# Tuning an antibody Fv against a Microvirga protein

The target is a DUF6894 domain-containing protein from Microvirga.

Target sequence: MPRYYIDVRSHFGRKEDVDGVELPDVATAKTEALRLGENLLEGCAGLSPDYSSQIVIEIVDEELRPVLAIPYAEITKQSQPVS

Starting Fv, numbered sequentially along each chain: VH: QVQLVQSGAEVKKPGSSVKVSCKASGGTLSGFSVGWVRQAPGQGLEWVGSVIVSSGTTNYARKFQGRVTITADKSSNIAYMELTSLRFEDTAVYYCARKNLLFSLLAPVGGPDDVHVWGQGTTVTVSS VL: QSALTQPPSASGSPGQSVTISCTGTYNGPRGSKPISWYQQHAGKVPKLMIFEDSNRPSGVPDRFSGSKSGNTASLTVSGLQAEDEADYYCSSSDWVKDKSVFGGGTKLTVL

Here is the predicted structure of the unmutated complex.
Amino acid sequence: MPRYYIDVRSHFGRKEDVDGVELPDVATAKTEALRLGENLLEGCAGLSPDYSSQIVIEIVDEELRPVLAIPYAEITKQSQPVS
Amino acid sequence: QVQLVQSGAEVKKPGSSVKVSCKASGGTLSGFSVGWVRQAPGQGLEWVGSVIVSSGTTNYARKFQGRVTITADKSSNIAYMELTSLRFEDTAVYYCARKNLLFSLLAPVGGPDDVHVWGQGTTVTVSS
Amino acid sequence: QSALTQPPSASGSPGQSVTISCTGTYNGPRGSKPISWYQQHAGKVPKLMIFEDSNRPSGVPDRFSGSKSGNTASLTVSGLQAEDEADYYCSSSDWVKDKSVFGGGTKLTVL
Repeated sequence: MPRYYIDVRSHFGRKEDVDGVELPDVATAKTEALRLGENLLEGCAGLSPDYSSQIVIEIVDEELRPVLAIPYAEITKQSQPVS
Repeated sequence: QVQLVQSGAEVKKPGSSVKVSCKASGGTLSGFSVGWVRQAPGQGLEWVGSVIVSSGTTNYARKFQGRVTITADKSSNIAYMELTSLRFEDTAVYYCARKNLLFSLLAPVGGPDDVHVWGQGTTVTVSS
Repeated sequence: QSALTQPPSASGSPGQSVTISCTGTYNGPRGSKPISWYQQHAGKVPKLMIFEDSNRPSGVPDRFSGSKSGNTASLTVSGLQAEDEADYYCSSSDWVKDKSVFGGGTKLTVL
């Protein structure tokens, strides 16, 4: 099963996923990354939009190549749950 | 300035449970994670587990899985750690700590409280 | 998670430098996890001295420095002072899962 790494970056820094997660494909890795992104949105509550809008989640494959980037705007679309 | 104030010392019998509280003042737990770290007498620091306050997502050290429950209440600004089936070796000081998961992403450097804030510790003594 | 190994003790005289090692930081093909260092005086709560290998929070004196190379992280205390006598712990963390591991601690004695 392929291993994917879920990183996050901004203008100020980067957090790398050192362990990674074994997931079947990039689509499943995107679903996991969006779930983590919802947690990050809560941490950004009350901050200037300039800071939070800089957040990008990057999915990296086991060859250490970025295969998908998920910008803040896409994370916010996914964080609006149907109640 | 943010402070974490923990509940008072507890003396418990083996097989019972303890629930330690950790209340934030001068700041919020929302948007942070709360970790629990213990220290037995004369021993080092040992991570017990954590909760991401916004989602309620928890992670526990394998040693404590099945016996620990960590929760947070955003509205009261209190986090809790409950440890069940207490043993003599659970005698320790239990610390809560608030961690900013986004610190280095949003700002390059800050003071210790901007990264971690620690509670004063709660002594739990397990004795017969 | 891999264990982090520290020497149980270290010592130095006032004005000297001392380095405390933390081994086991390597965790796979992406390299090593970020390392934090905590200082704990007897009977006190731990204090963060270094985060993400080499970053000092403001208010921490610049005589405390951190580095990491390969499987080993290091905390160096220069210009050693009596108040530096304490226990020092390294810790690794995982931002994705918010898990932490502590080293066994090093007792620093100022002679």

All structures and binding outcomes here are computed predictions, not measurements.

## Contacts along the target's helices

Do heavy L106V and light V96L make this Fv a weaker binder of the target?

No, predicted binding is about the same, and the starting design remains the parent sequence. Heavy Val106 rests on target Leu47 as the leucine did, while light residue 96 trades target Asp17 for Ile6 and Leu36, more hydrophobic partners that bring no evident benefit.

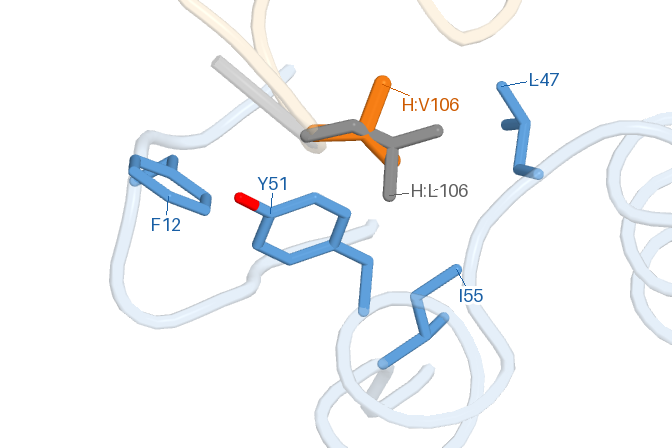
Heavy L106V beside target Phe12, Leu47, Tyr51 and Ile55, with the old side chain gray, the new one orange and target residues blue. Throughout, dashed lines are the polar contacts of just the one model drawn; the text goes by what most predictions agree on, which may be fewer bonds.

Is the effect of heavy S54I and L101I on affinity enhancing, neutral or detrimental?

Neutral, by prediction, so neither is kept. Heavy Ile54 extends the serine's contact with target Glu42 to Glu38 and Asn39, and heavy residue 101 stays peripheral. Heavy Lys74 loses its salt bridge to target Glu42, perhaps offsetting the added packing.

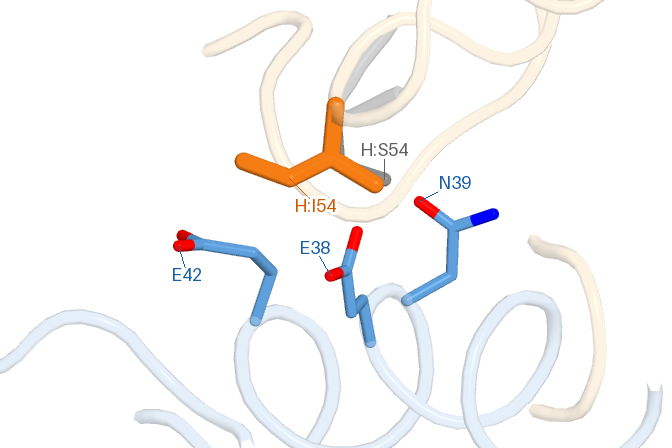
Heavy S54I near target Glu38, Asn39 and Glu42, with the old binder overlaid on the new pose.

## CDR-L1 and the target's strands

Is binding enhanced by heavy L101M with light R30M?

No, it is predicted to be essentially unaltered, and the parent sequence stands. Light Met30 gives up arginine's salt bridge to target Asp7 and hydrogen bond to the Asp17 backbone. In possible compensation, it adds target Val60 to contacts with Tyr5, Val18 and Leu64, and removes a positive charge near target Arg14. Heavy Met101 only grazes target Asn39.

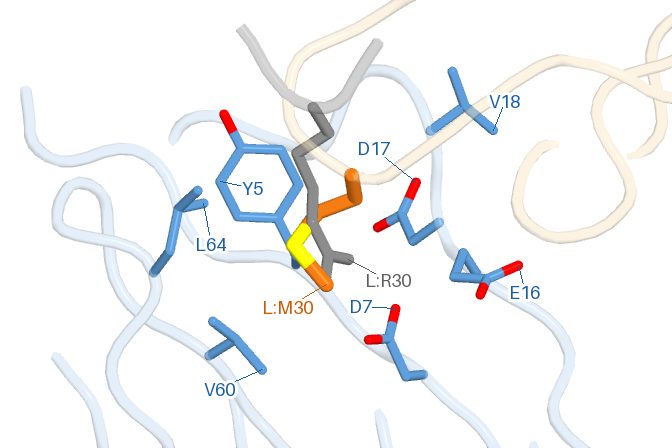
Light R30M among target Tyr5, Asp7, Asp17, Val18, Val60 and Leu64.

After light R30H, G31A and K97T, does the Fv bind more or less avidly?

Apparently neither: modelled binding looks unchanged, and the candidate is set aside. Light His30 replaces the salt bridge to target Asp7 with a hydrogen bond and still lies against Tyr5 and Leu64. Light Ala31 meets target Glu16 and Val18, while light Thr97 loses contacts that were already faint.

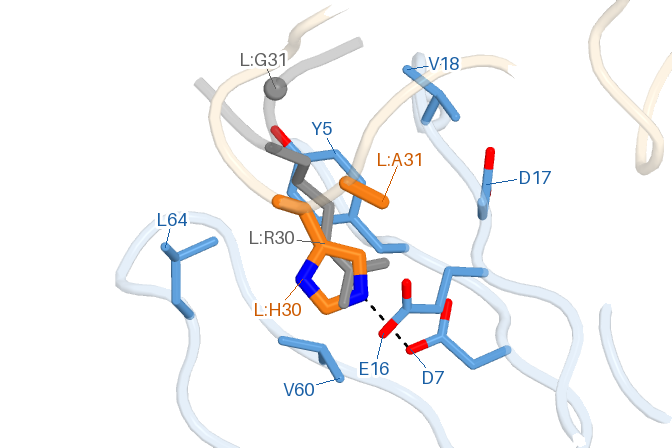
Light R30H and G31A with target Tyr5, Asp7, Glu16, Val18 and Leu64.

## CDR-H2 and the region around target Asp19

Would the Fv bind better or worse after heavy S54E with light R30F and K33L?

Far worse, the prediction says, so all are discarded. The complex cannot be modelled reliably, leaving the new contacts unknown. Plausibly, it is costly to remove the salt bridges to both target Asp7 and Asp19 while placing an acid near target Glu42.

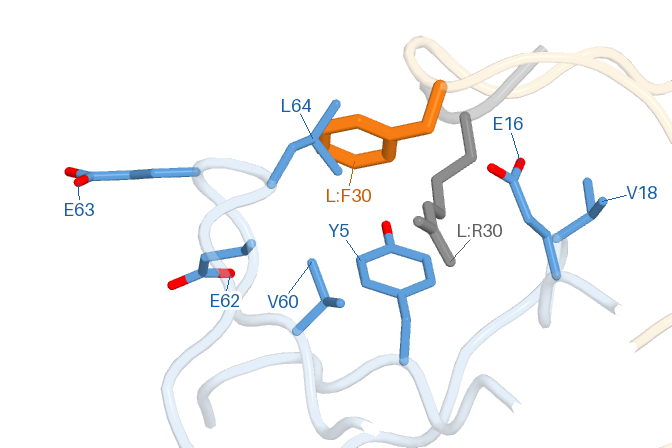
Light R30F, with the candidate overlaid on the earlier pose, near target Tyr5, Glu16, Val18, Val60 and Leu64.

If we make heavy S55L with light K33R and D94N, do we lose affinity?

No, we gain predicted affinity, and this candidate becomes the parent sequence. Heavy Leu55 lies against target Arg35, Leu36 and Asn39, where serine had no lasting contact. Light Arg33 preserves the salt bridge to target Asp19. Light Asn94 removes a negative charge beside target Asp17 and Asp19 and hydrogen-bonds to the latter. Added packing and reduced repulsion may both help, but their shares cannot be separated.

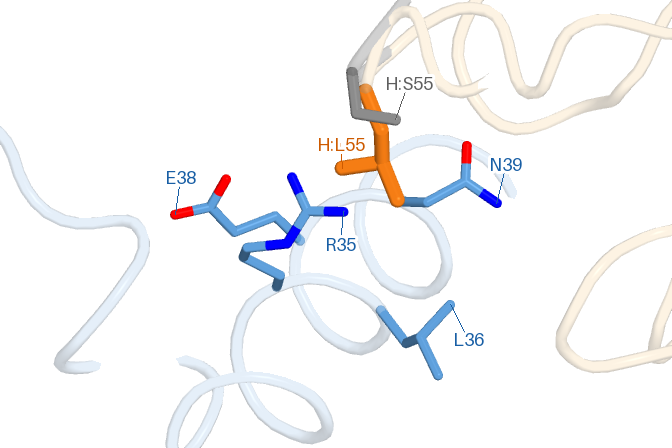
Heavy S55L by target Arg35, Leu36, Glu38 and Asn39, with the old binder overlaid on the new pose.

## CDR-H3 near target Leu47

Do heavy L102I, L106K and A107V weaken binding?

Yes, predicted binding is weaker, and they are dropped. Heavy Leu106 nestled against target Cys44, Leu47 and Ile55, whereas lysine finds no stable partner, possibly because its charge suits that nonpolar patch poorly. Heavy Ile102 also loses target Val8, and heavy Leu105 its backbone hydrogen bond to target Ser10. Heavy residue 107 still only brushes target Phe12.

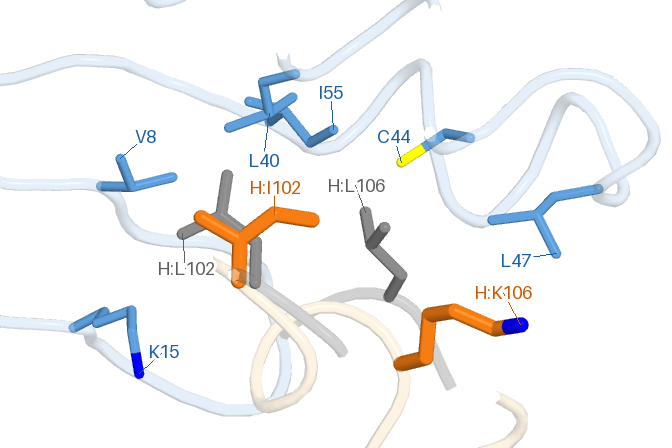
Heavy L102I and L106K with target Val8, Lys15, Leu40, Cys44, Leu47 and Ile55.

## CDR-H1, CDR-H2 and CDR-L1

How would you classify heavy F32N with light R33P: enhancing, neutral or detrimental?

Neutral for computed affinity, so the parent sequence stays. Light Pro33 exchanges the salt bridge to target Asp19 for contact with Val18, and light Tyr26 gains a hydrogen bond to that valine's backbone, which may compensate. Heavy residue 32 remains at the fringe, near target Asn39.

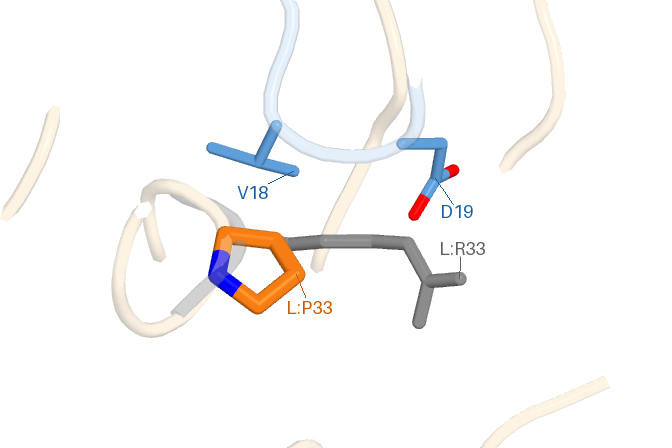
Light R33P beside target Val18 and Asp19.

Is binding enhanced by heavy L55D with light R30F?

No, it is predicted to be greatly diminished, and neither is kept. Heavy Asp55 forms a salt bridge with target Arg35 but surrenders leucine's packing along the helix, and heavy Ser54 loses its hydrogen bond to target Glu42. Light Phe30 touches target Tyr5, Val60 and Leu64 but cannot reproduce arginine's salt bridges to Asp7 and Glu16. Either mutation, or both, could be responsible.

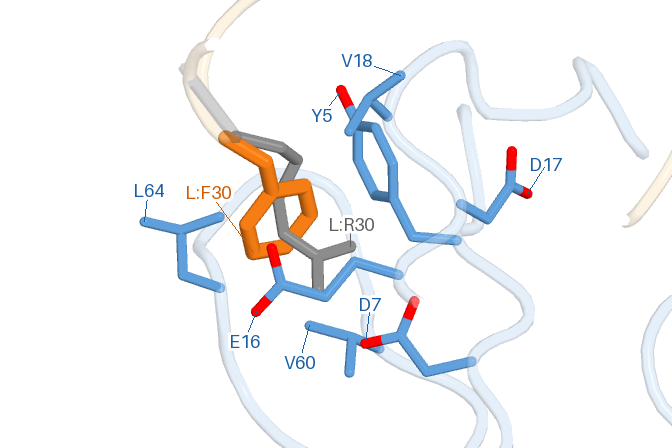
Light R30F among target Tyr5, Asp7, Glu16, Val60 and Leu64.

After heavy F32S with light G31Y and S32M, does the Fv bind more or less avidly?

Less avidly, it seems from the model, so the parent sequence is retained. Both light positions skim target Val18 before and after, and heavy Ser32 loses only a faint contact with target Gly43. The contacts do not explain the decline.

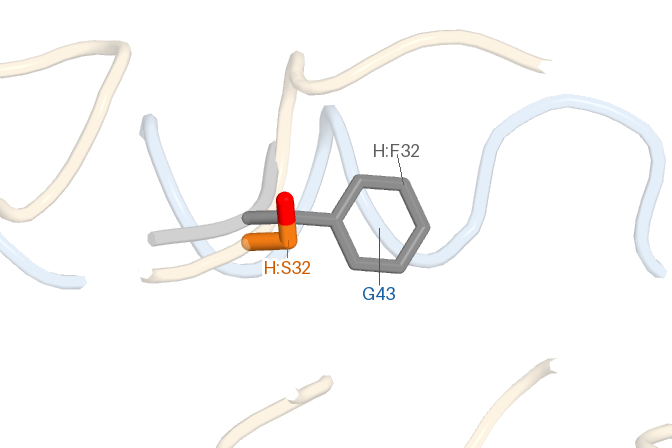
Heavy F32S near target Gly43.

## CDR-H3 and the interface rim

Would the Fv bind better or worse after heavy I52L and P108K?

Better, by prediction, and both join the parent sequence. The mutated residues themselves lose contact: heavy residue 52 loosens against target Asn39, and heavy Lys108 gives up proline's packing against target Phe12. The benefit may be indirect, since heavy Ser30, Leu101 and Leu106 now meet target Glu42, Leu40 and Tyr51, respectively, although some contacts with target Lys15 disappear.

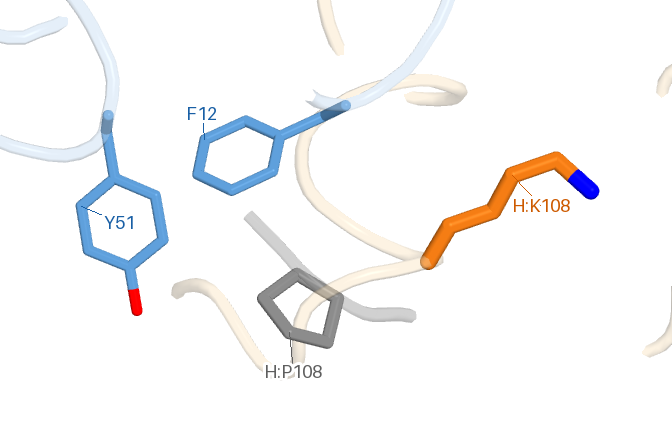
Heavy P108K with target Phe12 and Tyr51.

If we make heavy G111L with light R30Y and S32W, do we lose affinity?

Yes, predicted affinity falls, and the candidate is dropped. Light Tyr30 offers target Asp7 a hydrogen bond in place of a salt bridge and no longer bonds to the Asp17 backbone. Light Trp32 merely grazes target Val18, and heavy Leu111 has no regular partner. The newly gained packing against target Leu40 and Tyr51 vanishes, perhaps because replacing glycine alters the CDR-H3 loop.

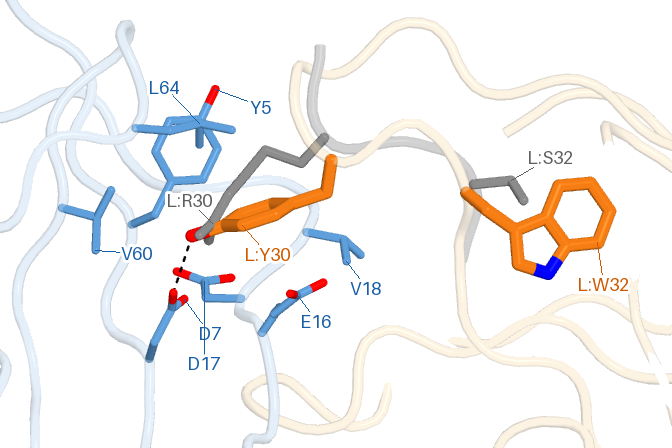
Light R30Y and S32W near target Tyr5, Asp7, Glu16, Asp17, Val18 and Leu64.

Do heavy V115G and light P57L make the Fv a weaker binder?

No, binding is expected to be about the same, and the parent sequence stands. This fits two positions that make no sustained contact with the target before or after mutation.

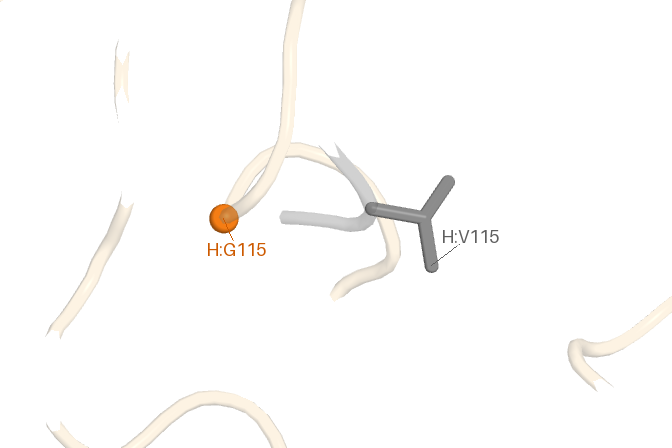
Heavy V115G, with the old binder overlaid on the new pose and no target residue near enough to draw.

Are heavy G31Y and T57Y enhancing, neutral or detrimental?

Detrimental to predicted affinity, so neither is adopted. Heavy Tyr31 presses against target Glu42 and Gly43, which glycine only brushed, while heavy residue 57 shifts its slight contact from target Arg35 to Glu32. Heavy Leu101 and Leu106 again lose target Leu40 and Tyr51, suggesting that bulk at the rim can disturb packing elsewhere.

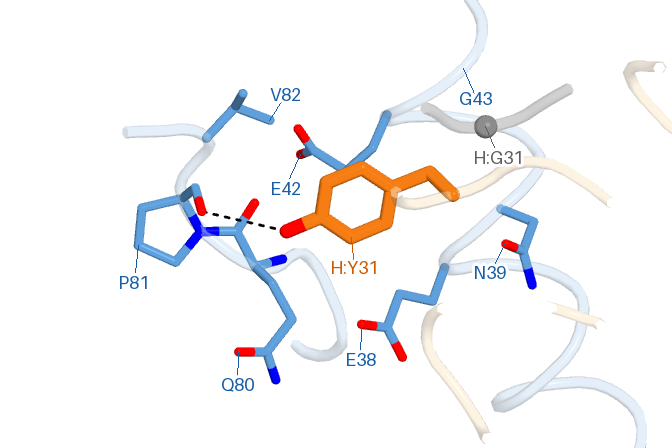
Heavy G31Y near target Glu38, Asn39, Glu42 and Gly43.

Is binding enhanced by heavy L101R and G110N with light R30S?

No, modelled binding is sharply diminished, and all are discarded. Light Ser30 retains only target Tyr5, losing arginine's bonds to Asp7 and Asp17 and its packing against Glu16 and Leu64. Heavy Arg101 keeps target Leu40 and adds hydrogen bonds to Lys15 and Asn39, while heavy Asn110 loses a faint contact with target Tyr51. The short serine is a plausible cause, though it is not tested alone.

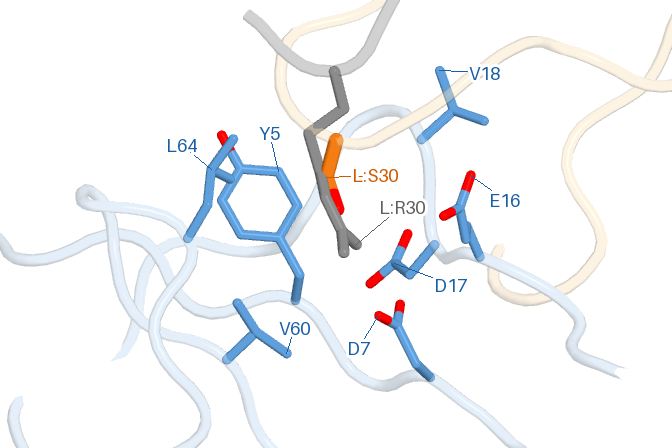
Light R30S among target Tyr5, Asp7, Glu16, Asp17 and Leu64.

## The whole interface

The best design carries heavy I52L, S55L and P108K with light K33R and D94N. It is predicted to bind better than the starting Fv, with moderate confidence in its modelled interface.

Final sequence: VH: QVQLVQSGAEVKKPGSSVKVSCKASGGTLSGFSVGWVRQAPGQGLEWVGSVLVSLGTTNYARKFQGRVTITADKSSNIAYMELTSLRFEDTAVYYCARKNLLFSLLAKVGGPDDVHVWGQGTTVTVSS VL: QSALTQPPSASGSPGQSVTISCTGTYNGPRGSRPISWYQQHAGKVPKLMIFEDSNRPSGVPDRFSGSKSGNTASLTVSGLQAEDEADYYCSSSNWVKDKSVFGGGTKLTVL

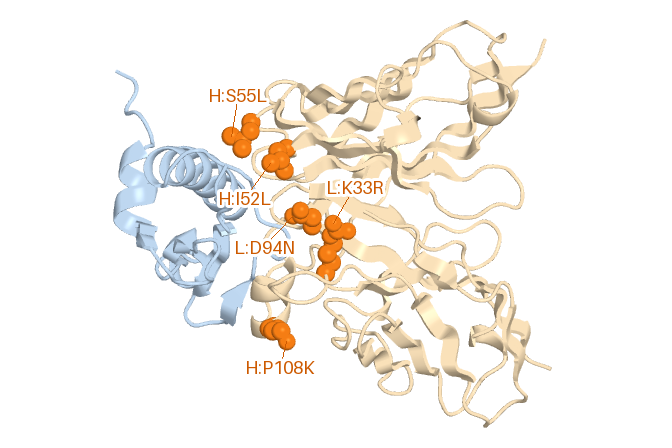
The final complex, with the target pale blue, the binder pale orange and side chains that differ from the start as orange spheres.

On the heavy chain, the predictions favor hydrophobic side chains: Leu55 against target Asn39, Leu101 and Leu102 against target Leu40, Leu105 along target Gly13 to Lys15, and Leu106 against target Tyr51. Heavy Ser54 and Lys74 supply polar partners for target Glu42. Heavy Leu52 and Lys108 are favored as a pair despite little direct contact.

On the light chain, they favor positive or neutral polar partners for the target's acids: Arg30 at target Asp7, and Arg33 and Asn94 at target Asp19. Light Glu52 pairs with target Lys15, and the broad ring of light Trp95 covers target Val8, Lys15 and Leu36. Individual salt bridges appear replaceable, since candidates with light Met30, His30 or Pro33 hold their ground.

The predictions argue against combinations that put an acid at heavy 54 or 55, lysine at heavy 106, phenylalanine, tyrosine or serine at light 30, or bulky residues in place of the glycines at heavy 31, heavy 111 and light 31. Each of these mutations appears only alongside others, so its individual cost remains an inference.